Scientist: The target is a putative transcriptional regulator from Coprothermobacter: MLEDNNDLTSKSTNELLACTDSASMEVFRALFRLIRVHGQLVFRMTAQKGFFPGQAVAVSAIARKPGISQRELADCLHVAPPTVANMLKSLEKAGFVEKKIDSVDQRFVRLQLTEKGVNAAENVDKIFSEICEVSLEGLDDEKKQVLIDLLSKITENMMRHLNNLGGASKDDKTAQ

The starting design is a 77-residue minibinder: MSELEKLIKKFEKKLDKLENANFDDPEEFADLYEEASDILEEIFDLAENNKKEFKQALQLSLKFFKAWQKAYQKYFQ

Backbone model:
Amino acid sequence: MLEDNNDLTSKSTNELLACTDSASMEVFRALFRLIRVHGQLVFRMTAQKGFFPGQAVAVSAIARKPGISQRELADCLHVAPPTVANMLKSLEKAGFVEKKIDSVDQRFVRLQLTEKGVNAAENVDKIFSEICEVSLEGLDDEKKQVLIDLLSKITENMMRHLNNLGGASKDDKTAQ
Amino acid sequence: MSELEKLIKKFEKKLDKLENANFDDPEEFADLYEEASDILEEIFDLAENNKKEFKQALQLSLKFFKAWQKAYQKYFQ
């Protein structure tokens, strides 16, 4: 409104800024706020049960796939193997997880929850179920599908651009 | 110092605590996270009619995410 101060150069500048119009910027504000508020819910609700957020995520993943390997856990959580190794050290120290050597191939380590870990996983599952129910209240299946489609389109646009940037790194064909 | 500059300084101080402090109580972490998030929304509200300030607030959102990721990794070790 008043940022245009009667200068024709200001009108040319506004045309350049049309690529980052107010509606587009509000989309990104909303997306970032969604991530923050979701995190706020997770942190508050897990903290009320005595957990840090990272413990909750890993424990839930192991509960869904008892006997999961470290490699499989890293893939499931989309984190690097050293990060998973550090996660498991912490969880084992806290008494949530135990490692079992695979009876067929002793180089494989299988992950299992302790009794304390099973109880923790049940609390985590209740927290995430409650977050899901509260967050999506009032959205019917049609609205959920529209939201999925819109978010998927944005993600695909970003992934396509990442692939183009990886093409500039001339030997990297798996750029993301 | 403008109201926006004061809020940004306050926000960055909270982010520094999130990233660098050791928390024994996960509720202290949750409290600090909420405080930082609330300040960031105040920054967006002040910046809503100024595109440069709004873009600055978007950059602060990314800074918040990075600080959170560092704190998250710390409490997994």

Where do they meet?

Colleague: Mainly along a target helix bearing Arg29, Phe32, Arg36, Phe43 and Arg44, and at the loop around Phe52. The binder covers this site with its second and third helices. All structures and outcomes here are computed by assessing modelled interfaces, and none is measured.

Scientist: The starting design is our first incumbent, the best so far. What does the binder edit Q56E do?

Colleague: Predicted binding is about the same, so the incumbent stays. Neither side chain at this third-helix position makes steady contact with the target.

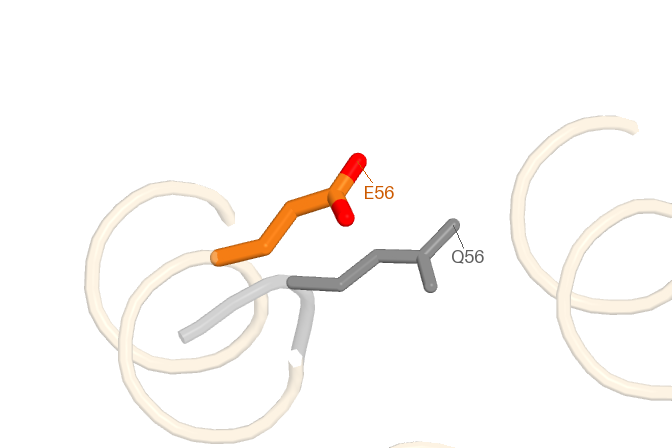
Q56E, with no target residue near enough to draw; close-ups show old side chains in gray, new ones in orange and target residues in blue. Throughout, dashed lines are the polar contacts of just the one model drawn; only those that persist from model to model count as bonds in the text.

Scientist: And S37Y, in the second helix?

Colleague: It is expected to hurt badly. Ser37 hydrogen-bonds to target Arg36, and a tyrosine ring may not fit there. The variant cannot be placed reliably, so crowding is only an inference.

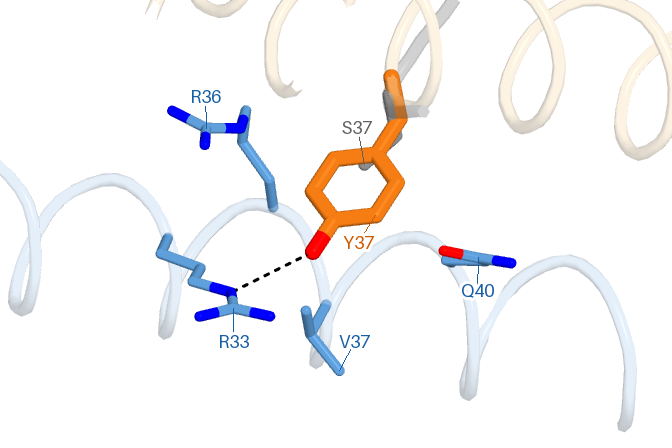
S37Y beside target Arg33, Arg36, Val37 and Gln40.

Scientist: What about F64Y, in the third?

Colleague: That is predicted to diminish binding. Both rings lie against target Arg36, but binder Tyr33 loses its contacts with that arginine. The added hydroxyl may disturb the local packing.

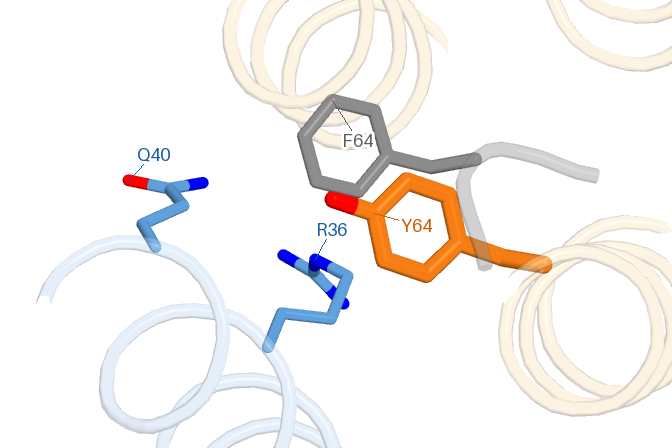
F64Y with target Arg36 and Gln40.

Scientist: Next is Q77R, at the binder's tail.

Colleague: Predicted binding hardly moves. Glutamine grazes target Asn86 and Ser90, and arginine only brushes the same area. The incumbent stays.

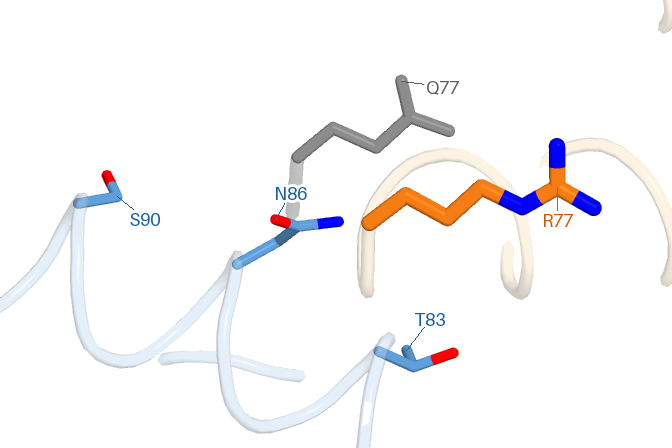
Q77R near target Thr83, Asn86 and Ser90.

Scientist: Does E41D change anything?

Colleague: It is expected neither to help nor to hurt, and is not kept. In the second helix, Glu41 forms salt bridges with target Arg29 and Arg36, while aspartate pairs with Arg33 and Arg36. This basic patch seems to accommodate either acid.

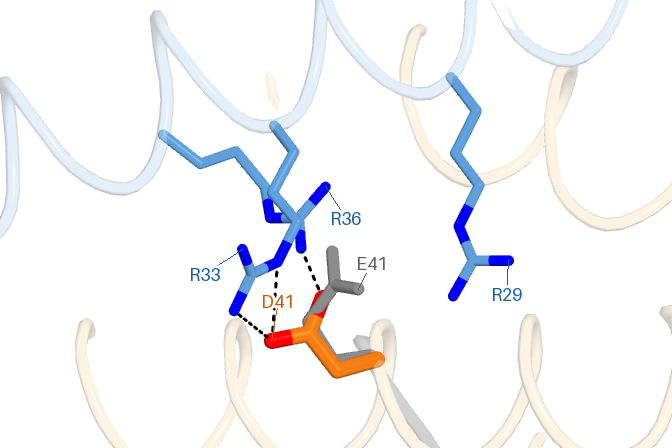
E41D with target Arg29, Arg33 and Arg36.

Scientist: How does Y33F fare?

Colleague: It is predicted to boost binding, and becomes the incumbent. This second-helix ring gives up its contacts with target Arg36, including a hydrogen bond to the backbone, but still lies against Gly39, Gln40 and Phe43. Binder Phe65 also settles onto the target. Perhaps that hydrogen bond does not repay the cost of burying a hydroxyl.

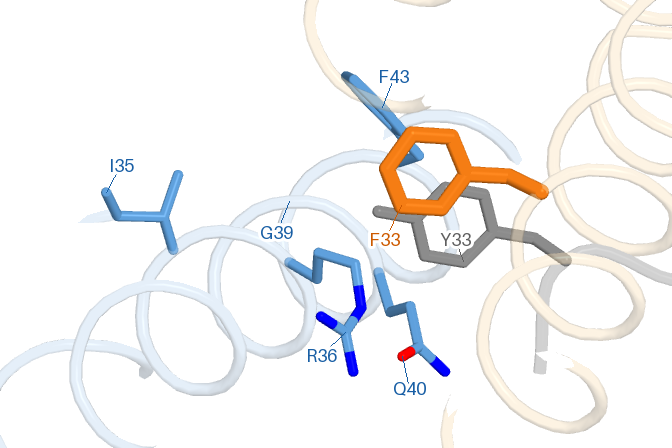
Y33F among target Ile35, Arg36, Gly39, Gln40 and Phe43.

Scientist: Then S61G?

Colleague: The variant is a poorer predicted binder. Ser61 rests on target Phe32, and glycine loses that contact. Its flexibility may also loosen the third helix.

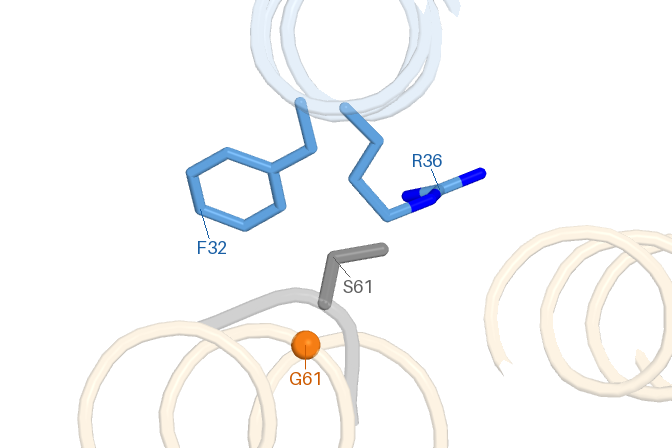
S61G with target Phe32 and Arg36.

Scientist: This step combines F29L, D45K and F65W.

Colleague: Together they are predicted to destabilize the complex. Leu29 still meets target Phe43 and adds Phe52. Lys45 forfeits the salt bridge to target Arg29, and Trp65 keeps Ile35 but loses Phe32 and Arg36. Reversing a charge beside an arginine is a plausible cause, though no edit is isolated.

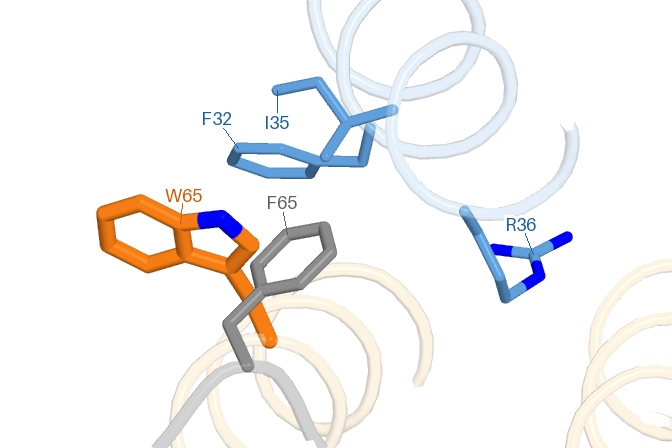
F65W with target Phe32, Ile35 and Arg36.

Scientist: What happens with W68Q?

Colleague: This design is predicted to bind more tightly, and takes over as incumbent. In the third helix, tryptophan lies against target Ile35, Gly39 and Phe43. Glutamine retains Ile35 and Phe43 and adds a hydrogen bond to the Ile35 backbone. Binder Ala71 and Tyr72 now reach target Phe43, so the slimmer side chain may let the helix sit closer.

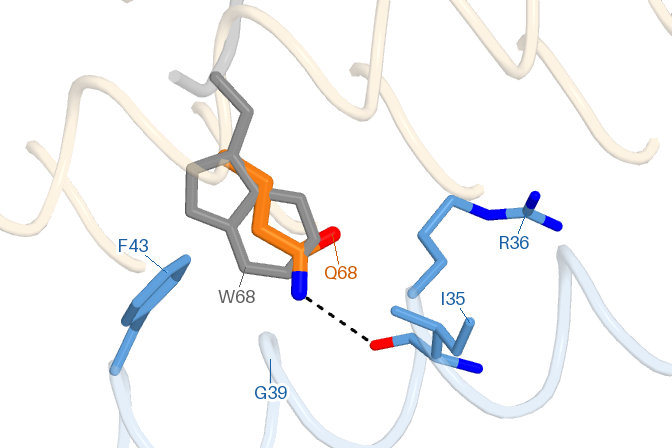
W68Q with target Ile35, Arg36, Gly39 and Phe43.

Scientist: And P26F, F29Y and L40K together?

Colleague: They are predicted to diminish binding sharply, and no trustworthy arrangement emerges. In the incumbent's second helix, Pro26 nestles against target Ala47 and the Gly50 to Phe52 loop, Phe29 against Phe43, and Leu40 against Arg36. Extra bulk or a lysine facing arginine could be responsible, but the effects cannot be separated.

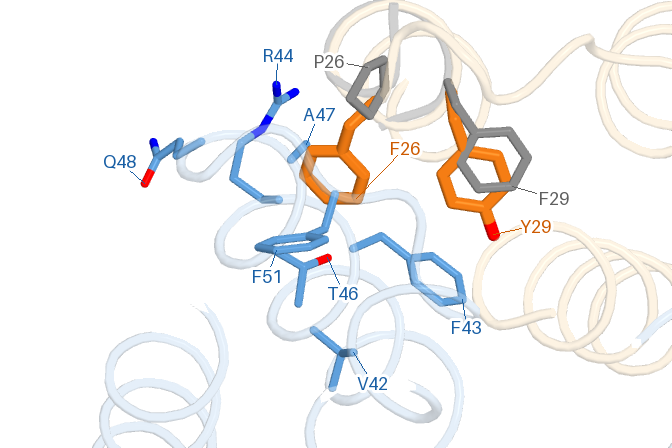
P26F and F29Y laid onto the earlier design's pose, with target Phe43, Ala47 and Phe51 among the neighbors.

Scientist: What of K9A, D24N and E34D?

Colleague: The trio is expected to help, and all are carried into the new incumbent. Position 9, in the first helix, makes no steady target contact either way, and loop position 24 loses a faint touch on target Phe52. Asp34 preserves the salt bridge to target Arg44 and adds a hydrogen bond to Gln40. Binder Phe76 also gains contacts with target Ser90 and Ala94. The shorter acid looks well placed, but the credit belongs to the set.

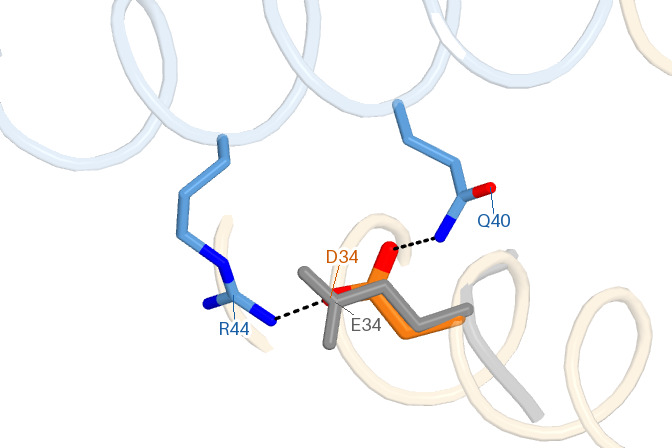
E34D with target Gln40 and Arg44.

Scientist: Now K55Q, F65N and Q73L, all in the third helix.

Colleague: That combination is predicted to bind more weakly. Position 55 only skims the target before and after. Asn65 loses phenylalanine's packing on target Ile35, and Leu73 scarcely reaches Thr83, where glutamine rested. Thinner packing may account for the result.

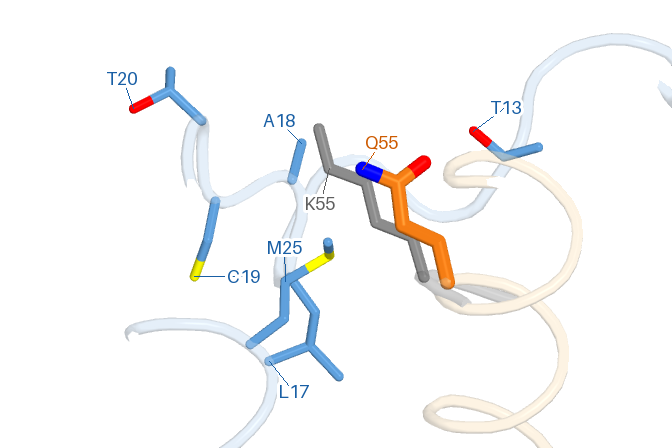
K55Q near target Leu17, Ala18, Cys19 and Met25.

Scientist: And K55Q alone?

Colleague: Predicted binding is essentially unchanged, although glutamine trades a light touch on target Met25 for a hydrogen bond to the Leu17 backbone. The incumbent stays. This suggests the previous step's loss involves F65N, Q73L or both.

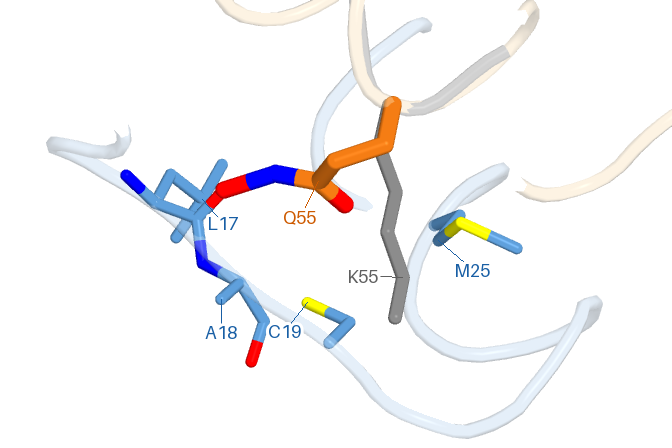
K55Q, with the old binder laid onto the new pose, beside target Leu17, Ala18, Cys19 and Met25.

Scientist: What does K74R do near the tail?

Colleague: It makes no clear difference to predicted binding and is not adopted. Lysine lies against target Phe52 and arginine does not, so that contact seems dispensable.

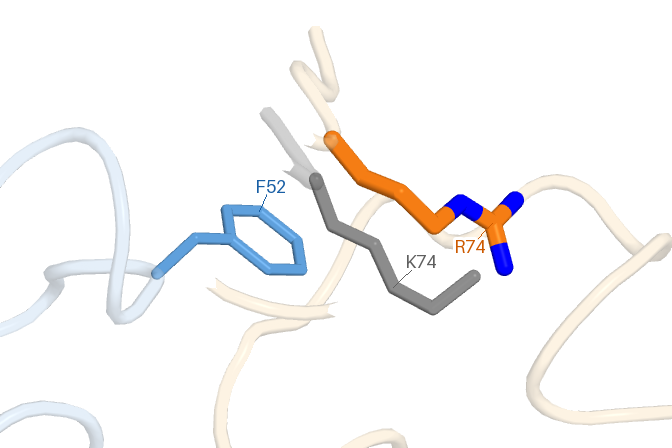
K74R with target Phe52.

Scientist: How about F33L, Q68K and K74A?

Colleague: They make a far poorer predicted binder. Leu33 keeps target Gln40 and Phe43, while Ala74 loses Phe52. Lys68 still touches target Phe43 but drops the hydrogen bond to Ile35, and binder Ala71 and Tyr72 come off Phe43. This step alone cannot apportion the loss.

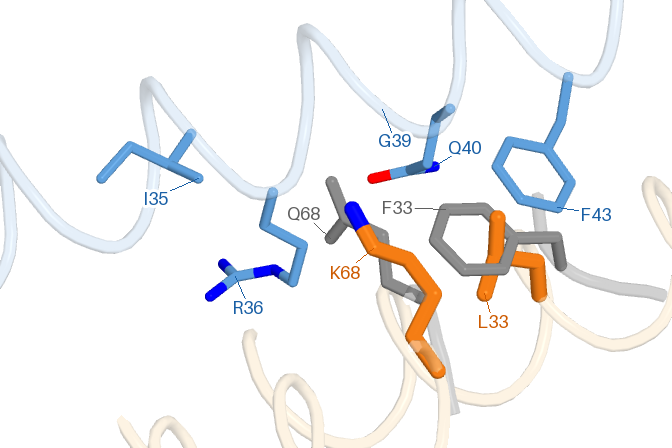
F33L and Q68K with target Ile35, Arg36, Gly39, Gln40 and Phe43.

Scientist: And F76P, in the tail?

Colleague: Predicted binding stays roughly level, so the incumbent remains. Proline holds target Phe52 and Gln55 but gives up Ser90 and Ala94, including a hydrogen bond from the binder's backbone. Those outer contacts apparently matter little.

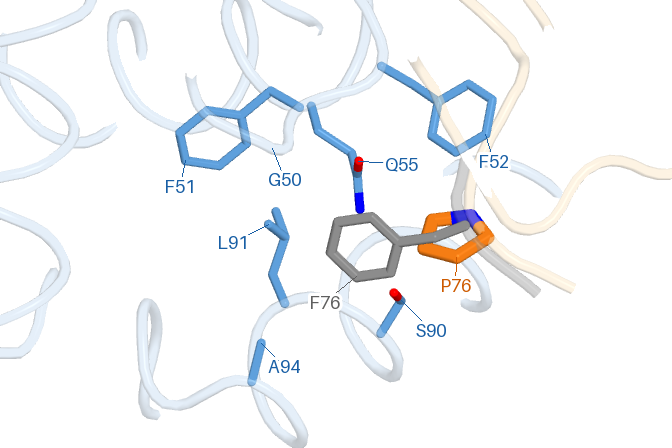
F76P near target Phe52, Gln55, Ser90 and Ala94.

Scientist: What about Q68R?

Colleague: It is predicted to destabilize the complex severely. Like lysine, arginine keeps target Phe43 but loses the hydrogen bond to Ile35. Binder Phe23 and Phe29 also leave target Phe52. A long, positive side chain probably suits this partly hydrophobic spot near target Arg36 poorly, which could explain the Q68K combination too.

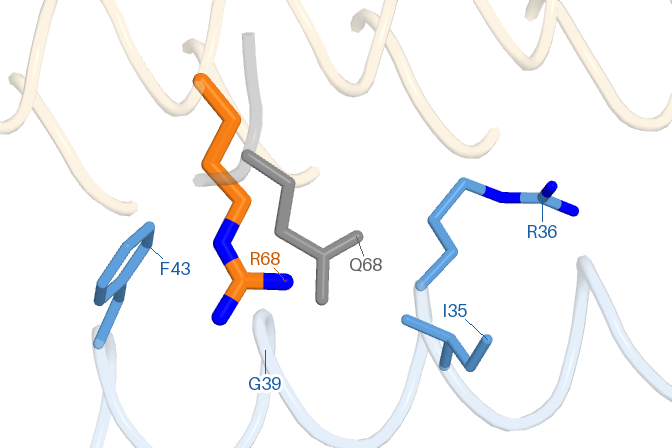
Q68R with target Ile35, Arg36, Gly39 and Phe43.

Scientist: Which design comes out best overall?

Colleague: The one carrying Y33F, W68Q, K9A, D24N and E34D. It is a far better predicted binder than the start, with a confidently modelled interface: MSELEKLIAKFEKKLDKLENANFNDPEEFADLFDEASDILEEIFDLAENNKKEFKQALQLSLKFFKAQQKAYQKYFQ

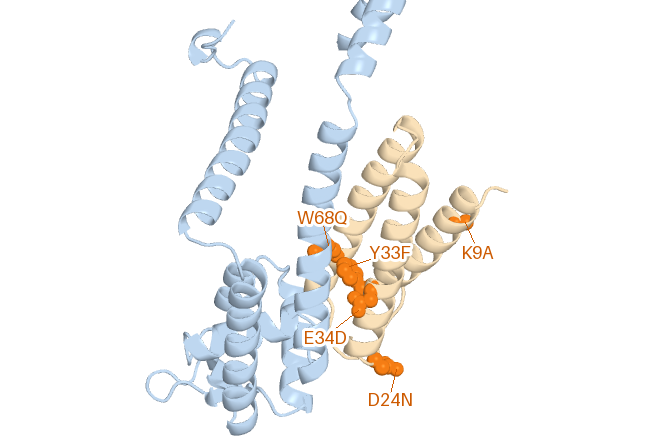
The whole final complex, with the target pale blue, the binder pale orange and side chains that differ from the start as orange spheres.

Scientist: So what does this target want from a binder?

Colleague: The predictions favor acids facing its arginines: binder Asp31 and Asp34 at target Arg44, Asp45 at Arg29, and either acid at binder position 41. Around target Phe43, they favor phenylalanine over tyrosine at binder position 33, and a neutral glutamine that can reach the target backbone at 68.

The favored design also keeps Pro26 and Phe29 by target Phe52, Leu40 and Phe64 on target Arg36, and Phe65 on target Ile35. Of these, only Phe64 is tested alone. Small serines suit binder positions 37 and 61, while 55, 56, 74, 76 and 77 tolerate the individual edits tried.

The predictions argue against tyrosine at binder positions 37 and 64, glycine at 61 and a positive charge at 68. Less certainly, they discourage lysines facing the target's arginines.